# Side-chain swaps in a minibinder against Rpo5

The target was DNA-directed RNA polymerase subunit Rpo5.

Target sequence: MKREILKHQLVPEHVILNESEAKRVLKELDAHPEQLPKIKTTDPVAKAIGAKRGDIVKIIRKSPTAEEFVTYRLVQD

Starting minibinder: SRRERLLLILGRQLIRLGRRERVRVPALIEEDNDGNLFLAVPAADLRKDPERPPTYYAQVVLSQGGRVHILARRFRGLIERALRAARREFRAQ

In silico complex, binder last:
């Protein structure tokens, strides 16, 4: 099932932002959506969470030193 | 690659300049599906709370054409200074 890939420990957490969250993030980044790095709709994790073209996805990675890296990508075909 | 080298130098400069300003700024280099490289930059502001500092997340995108886009409202000045220092160091190599 697609959702089992989301439970794998090596896959960072992916969260689709709602409209208000996306606006807040773009304001904090001082960014237009097209300036964001990209993730394709064909990406296995994007497919598993149901991300569609135009969505903004928050990706949370944890380093070995317990630092948290948060990035945002624009979903594109 | 040359773009990766520039971003690695930028990350080092961010750590150096952040330390002087009591901001912890580690960095992680990633690549997207269009070949853009970018630096994920959490900036932990030790001045506000040294034990549980608030973190602000920025991204620095380096396109294939060599243009740099700083995606940050906070700590933009620190990032810009680090980028200038990184470009100087990169040119000296």
């Amino acid at each position: 099932m697609k959702r089992e890939i989301l439970k794998h420990q090596l896959v960072p957490e992916h969260v689709i932002l709602n409209e208000s969250e996306a606006k807040r993030v773009l304001k904090e980044l001082d960014a237009h959506p097209e300036q964001l790095p990209k993730i394709k709709t064909t990406d296995p994790v994007a497919k598993a969470i149901g991300a569609k073209r135009g969505d903004i996805v928050k990706i949370i990675r944890k380093s070995p030193t317990a630092e948290e890296f948060v990035t945002y990508r624009l979903v594109q075909d | 690659s040359r773009r990766e080298r520039l971003l690695l130098i930028l990350g080092r400069q961010l750590i150096r300049l952040g330390r002087r300003e009591r901001v912890r700024v580690p960095a992680l280099i990633e690549e997207d599906n269009d070949g853009n490289l970018f630096l994920a930059v959490p900036a932990a502001d030790l001045r506000k709370d040294p034990e549980r500092p608030p973190t602000y997340y920025a991204q620095v995108v380096l396109s294939q054409g060599g243009r740099v886009h700083i995606l940050a409202r906070r700590f933009r000045g620190l990032i810009e200074r680090a980028l200038r220092a990184a470009r100087r160091e990169f040119r000296a190599q």

Every structure and binding outcome described here was predicted by computation rather than measured.

## R73K

Swapping the binder's loop residue Arg73 for lysine weakened predicted binding relative to the start, the initial baseline. Arginine had rested against target Lys27 and Glu28. Lysine kept the main-chain hydrogen bond with Glu28, but lost the packing and brought its charge near Lys27, a plausible source of repulsion.

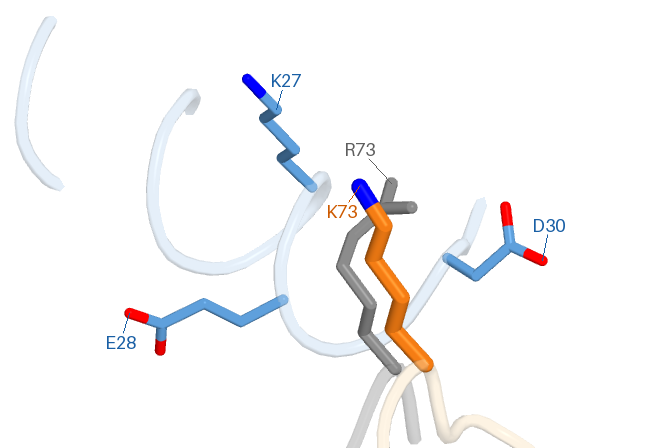
R73K beside target Lys27, Glu28 and Asp30, with the old side chain gray, the new one orange and target residues blue. The close-ups each come from a single predicted structure, whose polar contacts are dashed; a bond that most other predictions lack is treated as absent in the text.

## L28N+D32M

These swaps in the binder's second strand were together computed to be strongly unfavorable. Leu28 had covered target Phe69, while Asp32 lay against target Pro37 and Lys38 and hydrogen-bonded to the Lys38 backbone. The candidate could not be placed reliably, and the blame could not be divided between the swaps.

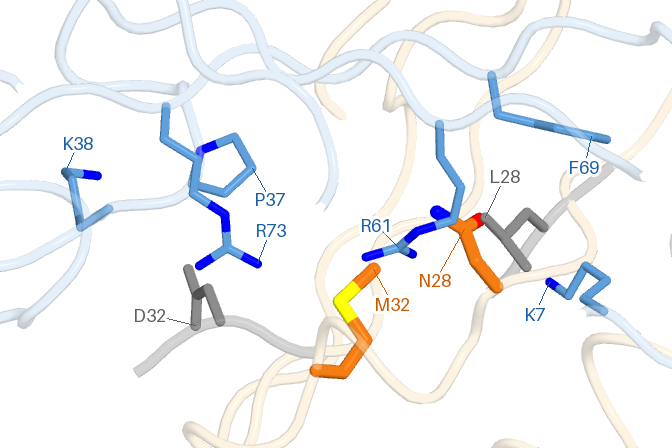
L28N+D32M with target Pro37, Lys38, Arg61 and Phe69.

## Q59W

Predicted binding was much weaker with tryptophan replacing Gln59 in the binder's fourth strand. Glutamine had contacted target Thr71 and hydrogen-bonded to the backbone of Tyr72. No dependable complex emerged, but a rigid indole probably could not fit where the slender amide had reached.

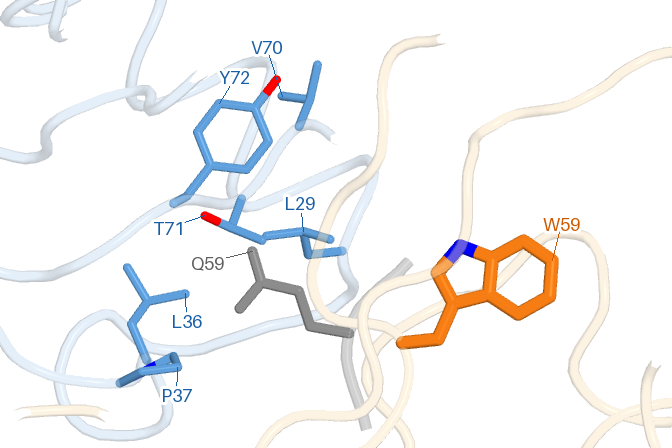
Q59W overlaid on the baseline pose, near target Leu29, Pro37, Thr71 and Tyr72.

## L71V+A72E

Changing binder Leu71 to valine and Ala72 to glutamate was computed to be very unfavorable. Leu71, on the fifth strand, had nestled among target Leu29, Ala31, Gln35 and Leu36, and Ala72, in the following loop, shared a main-chain hydrogen bond with Leu29. Valine might have been too short for that patch, but the docking was uncertain and either swap could have been responsible.

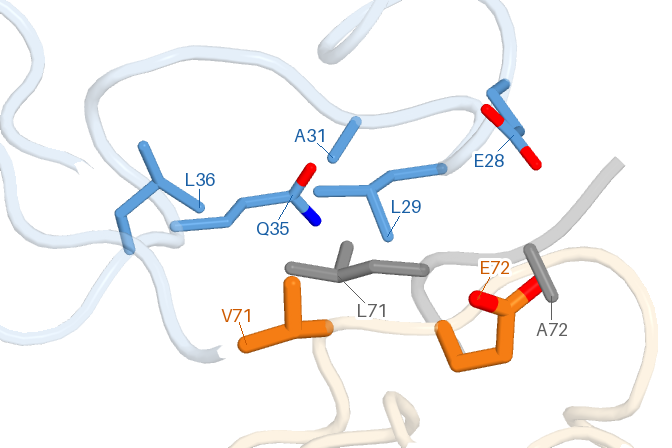
L71V+A72E among target Glu28, Leu29, Ala31, Gln35 and Leu36.

## Y57R

Arginine in place of Tyr57, on the binder's fourth strand, gave weaker predicted binding. Tyrosine had lain against target Phe69 and Val70. Arginine kept Val70, reached target Glu28 and Tyr72, and made a backbone hydrogen bond to Glu28, but left Phe69. The new contacts apparently did not make up for an aromatic ring on this nonpolar surface.

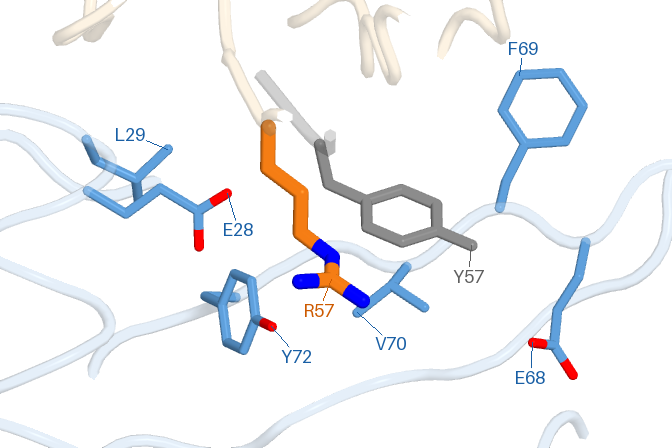
Y57R with target Glu28, Phe69, Val70 and Tyr72.

## A72E

On its own, A72E made predicted binding much weaker and left the binder's placement unresolved. With the loop's backbone bonded to target Leu29, there may have been little room for a longer, acidic side chain near target Glu28. This swap could thus have explained the earlier paired result, leaving the effect of L71V unknown.

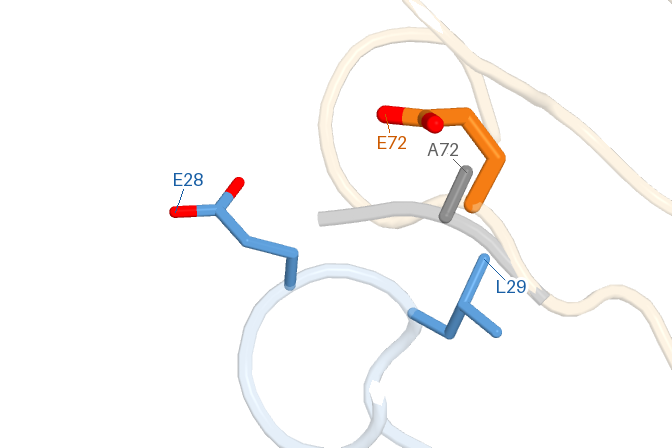
A72E next to target Glu28 and Leu29.

## A40H

Histidine at Ala40, in the binder's third strand, was computed to be highly unfavorable. Alanine had only grazed target Phe69 and Thr71. The candidate had no trustworthy docking to inspect, but the result suggested that those light contacts marked a tight space, too small for an imidazole ring.

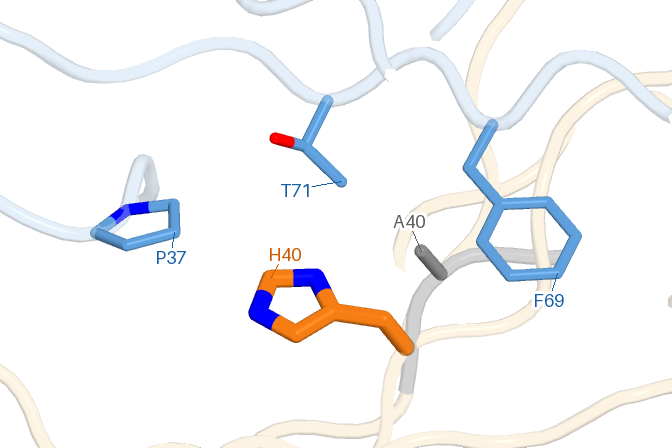
A40H facing target Pro37, Phe69 and Thr71.

## A58N

Predicted binding became far weaker when Ala58, on the binder's fourth strand, was changed to asparagine. Alanine had just brushed target Leu29. A larger polar group might have been crowded there without hydrogen-bond partners, although the modelled complex was too uncertain to show this.

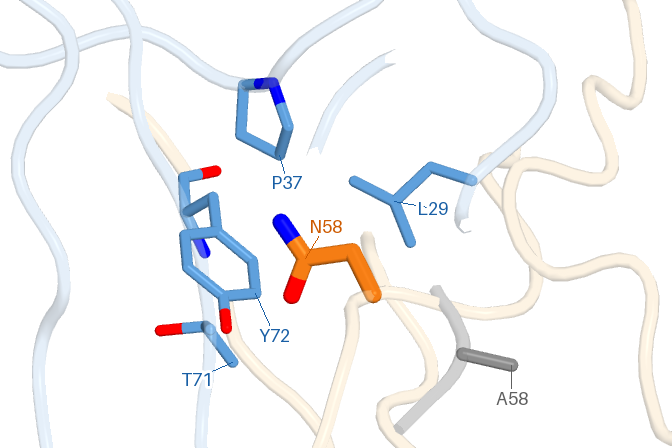
A58N overlaid on the baseline pose, near target Leu29, Pro37, Thr71 and Tyr72.

## Y57Q+R73K

Combining Y57Q with R73K was computed to be unfavorable. Binder Gln57 contacted target Val70 and Tyr72 but, like arginine before it, gave up Phe69. Binder Lys73 retained the packing and main-chain bond with target Glu28 but no longer leaned on Lys27. Since R73K had been unfavorable alone, the glutamine's share remained unclear.

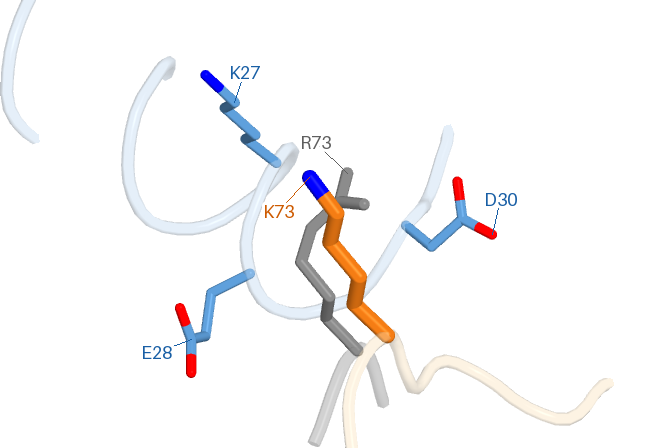
The R73K swap of this pair, with target Lys27, Glu28 and Asp30.

## H69T

Threonine in place of His69, on the binder's fifth strand, gave stronger predicted binding, and this candidate became the baseline. Both residues made only glancing contact with target Gln35, so the contacts did not explain the gain. Threonine's preference for β-strands may have steadied the segment carrying binder Leu71.

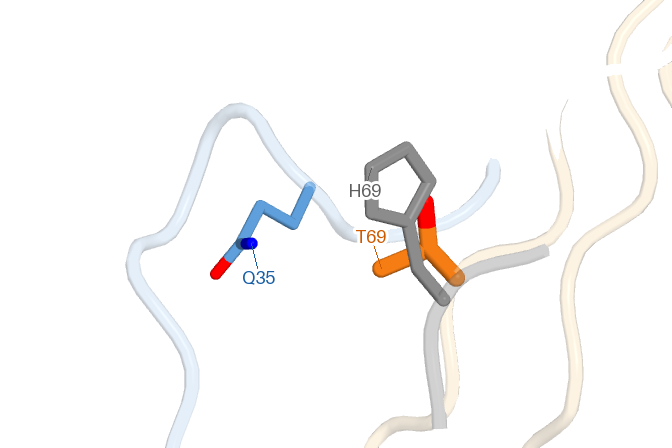
H69T beside target Gln35.

## Y57R on the H69T baseline

Repeated with H69T present, Y57R was computed to be strongly unfavorable. In this baseline, binder Tyr57 rested on target Val70, and the arginine candidate found no convincing position on the target. Both backgrounds therefore pointed to a preference for the ring over a flexible, charged chain.

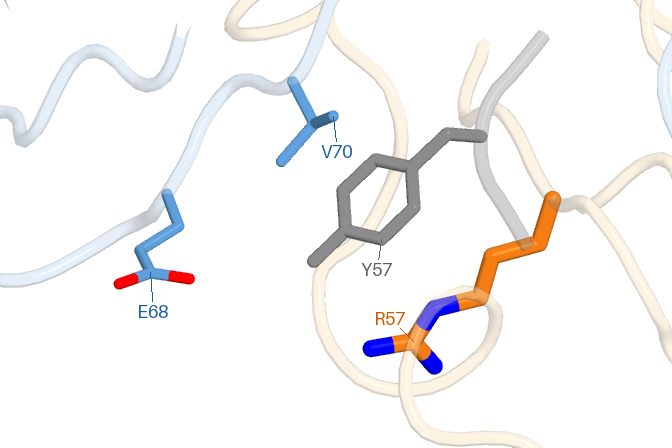
Y57R overlaid on the baseline pose, with target Glu68 and Val70.

## D32R

Reversing the charge of binder Asp32 with arginine made predicted binding much weaker. Aspartate had fitted against target Pro37 and Lys38, hydrogen-bonding to the latter's backbone. The new arrangement was unreliable, but arginine's side chain cannot accept such a bond, and target Lys38 and Arg73 may have repelled it.

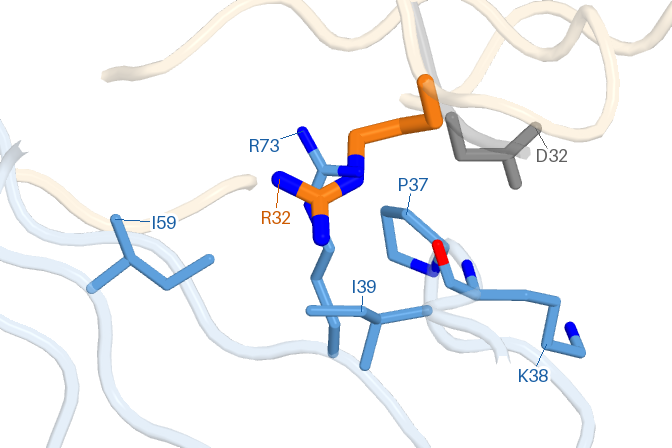
D32R overlaid on the baseline pose, near target Pro37, Lys38 and Arg73.

## Y56R

The Y56R swap, in the binder's fourth strand, was computed to be very unfavorable. Tyrosine had only skimmed target Glu28, and arginine found no lasting partner on the target. Binder Arg74 also lost its salt bridge to Glu28, suggesting an indirect cost, perhaps from disturbing the already arginine-rich loop.

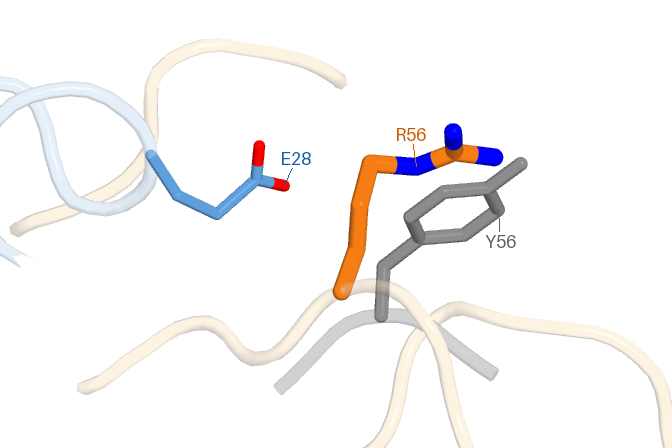
Y56R near target Glu28.

## P26R

Arginine at the binder's loop residue Pro26 was computed to be favorable and joined H69T in the baseline. It preserved proline's packing against target Glu67 and Phe69 and added a salt bridge to Glu67. The gain probably came from pairing that charge without sacrificing the existing contacts.

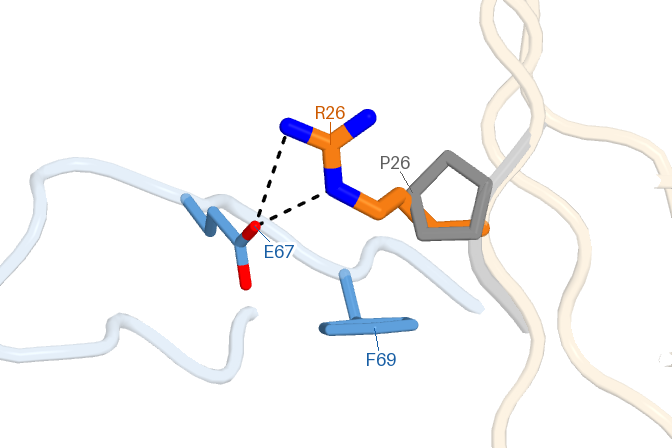
P26R with target Glu67 and Phe69.

## L71H

With histidine replacing binder Leu71, predicted binding was far weaker. Histidine still met target Leu29 and Gln35 and picked up Ala31, but lost Leu36. Binder Thr69 also came away from target Gln35, and binder Arg74 lost its salt bridge to target Glu28. A flat, polar ring seemed a poor match for this largely aliphatic patch.

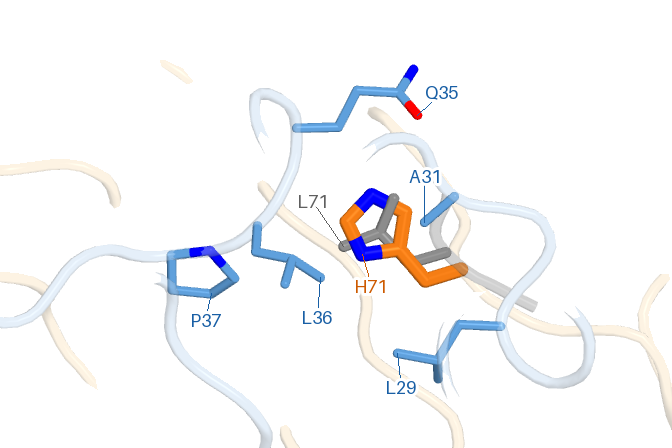
L71H among target Leu29, Ala31, Gln35 and Leu36.

## Q59M

Methionine at binder Gln59 weakened predicted binding. It settled against target Leu29 and Pro37, abandoning Thr71 and the hydrogen bond to the Tyr72 backbone. Among other shifts, binder Tyr57 and Leu71 gained contacts, while binder Asp34 lost its salt bridge to target Lys40. Together with Q59W, this suggested that hydrophobic contact could not replace the amide's bond.

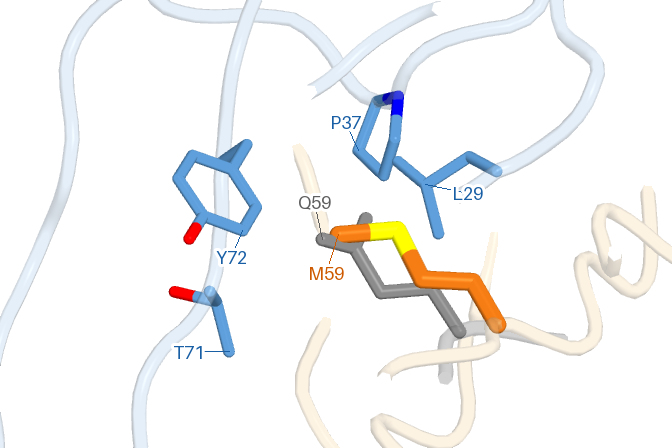
Q59M with target Leu29, Pro37, Thr71 and Tyr72.

## N33S+F38V

Predicted binding was stronger with N33S and F38V together, and both were carried into the baseline. In the binder's loop, Asn33 had contacted target Ile39 and Lys40 and bonded to the Lys40 backbone. Ser33 stayed against Lys40 but hydrogen-bonded to the target's Lys38 backbone instead.

On the binder's third strand, Val38 kept phenylalanine's contact with target Pro37 and released Thr71 and Arg73. Binder Glu30 gained a hydrogen bond to target Thr71, and binder Tyr56 settled onto target Glu28. Smaller side chains may have allowed a closer fit, but neither swap was tested alone.

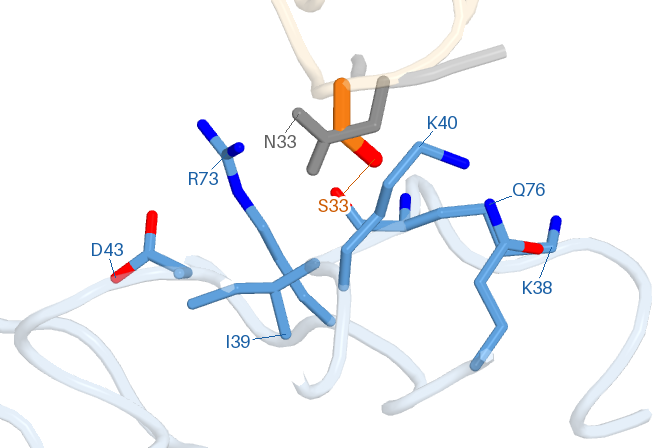
The N33S swap of this pair, with target Lys38, Ile39 and Lys40.

## L71Y

Tyrosine at binder Leu71 was computed to be strongly unfavorable. Like histidine, it contacted target Leu29, Ala31 and Gln35 but missed Leu36. A new hydrogen bond to the Gln35 backbone and gains elsewhere did not compensate, and target Glu28 lost its contact with binder Tyr56 and its salt bridge with binder Arg73. Leucine's shape, reaching Leu36, appeared to matter more than added bonding.

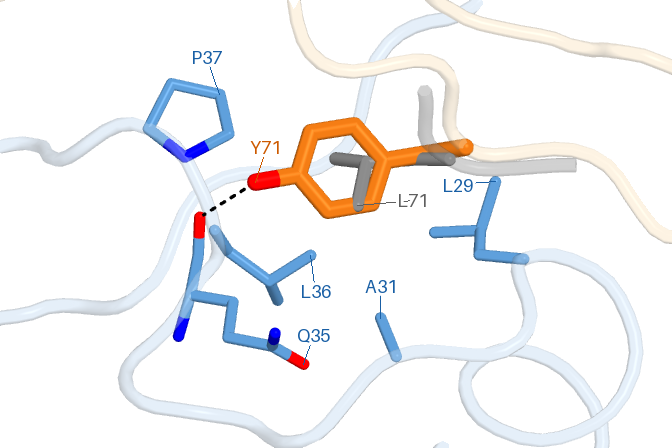
L71Y among target Leu29, Ala31, Gln35 and Leu36.

## E4D

Shortening Glu4 to aspartate, in the binder's first helix, left predicted binding essentially unchanged, and the swap was not kept. Neither residue engaged the target consistently, and the charge was conserved. Binder Tyr56 lost its packing against target Glu28, apparently at little cost.

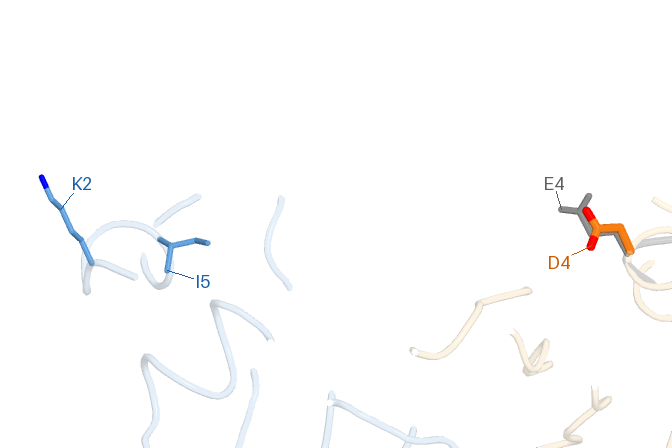
E4D with target Lys2 and Ile5.

## P26R+N33S+F38V+H69T

The best candidate overall carried P26R+N33S+F38V+H69T. Its predicted binding was much stronger than the start's, and its interface was modelled with confidence.

Final sequence: SRRERLLLILGRQLIRLGRRERVRVRALIEEDSDGNLVLAVPAADLRKDPERPPTYYAQVVLSQGGRVTILARRFRGLIERALRAARREFRAQ

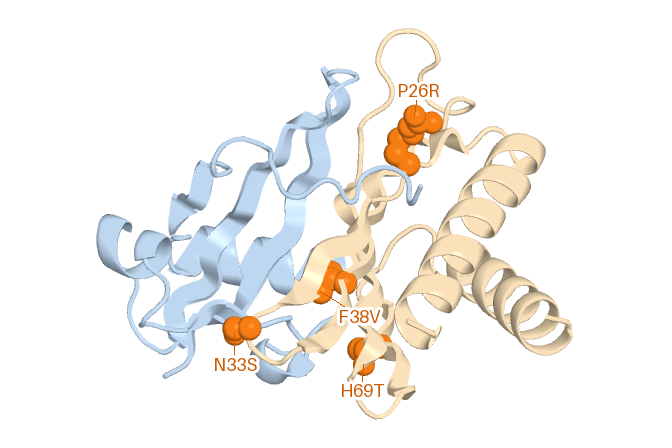
The final complex, with the target pale blue, the binder pale orange and the side chains that differ from the start as orange spheres.

## What the predictions favored for Rpo5

The predictions favored closely fitted nonpolar contacts, especially binder Leu71 against target Leu29 and Leu36, and binder Tyr57 against target Val70. In the final model, binder Leu28 and Pro42 also covered target Phe69, while binder Val38 and Val61 met target Pro37.

Polar groups were favored where they could reach the target's backbone: binder Gln59 to target Tyr72, and binder Asp32 and Ser33 to target Lys38, though serine was assessed only alongside Val38. The main chain of binder Ala72 and Arg73 bonded to target Leu29 and Glu28, and threonine was preferred over histidine at binder position 69.

Complementary charges completed the modelled interface. Binder Arg26 paired with target Glu67, and binder Arg73, Arg74 and Arg76 with the target's acidic Glu28 and Asp30. Binder Glu30 met target Arg61 and Arg73, and binder Asp34 met target Lys40.

On the binder, the predictions argued against larger polar residues at Ala40, Ala58 and Ala72, rings at position 71, hydrophobic replacements for Gln59, lysine at 73, and arginine at 32, 56 or 57. An added arginine helped only where it kept the existing packing and found an acidic partner.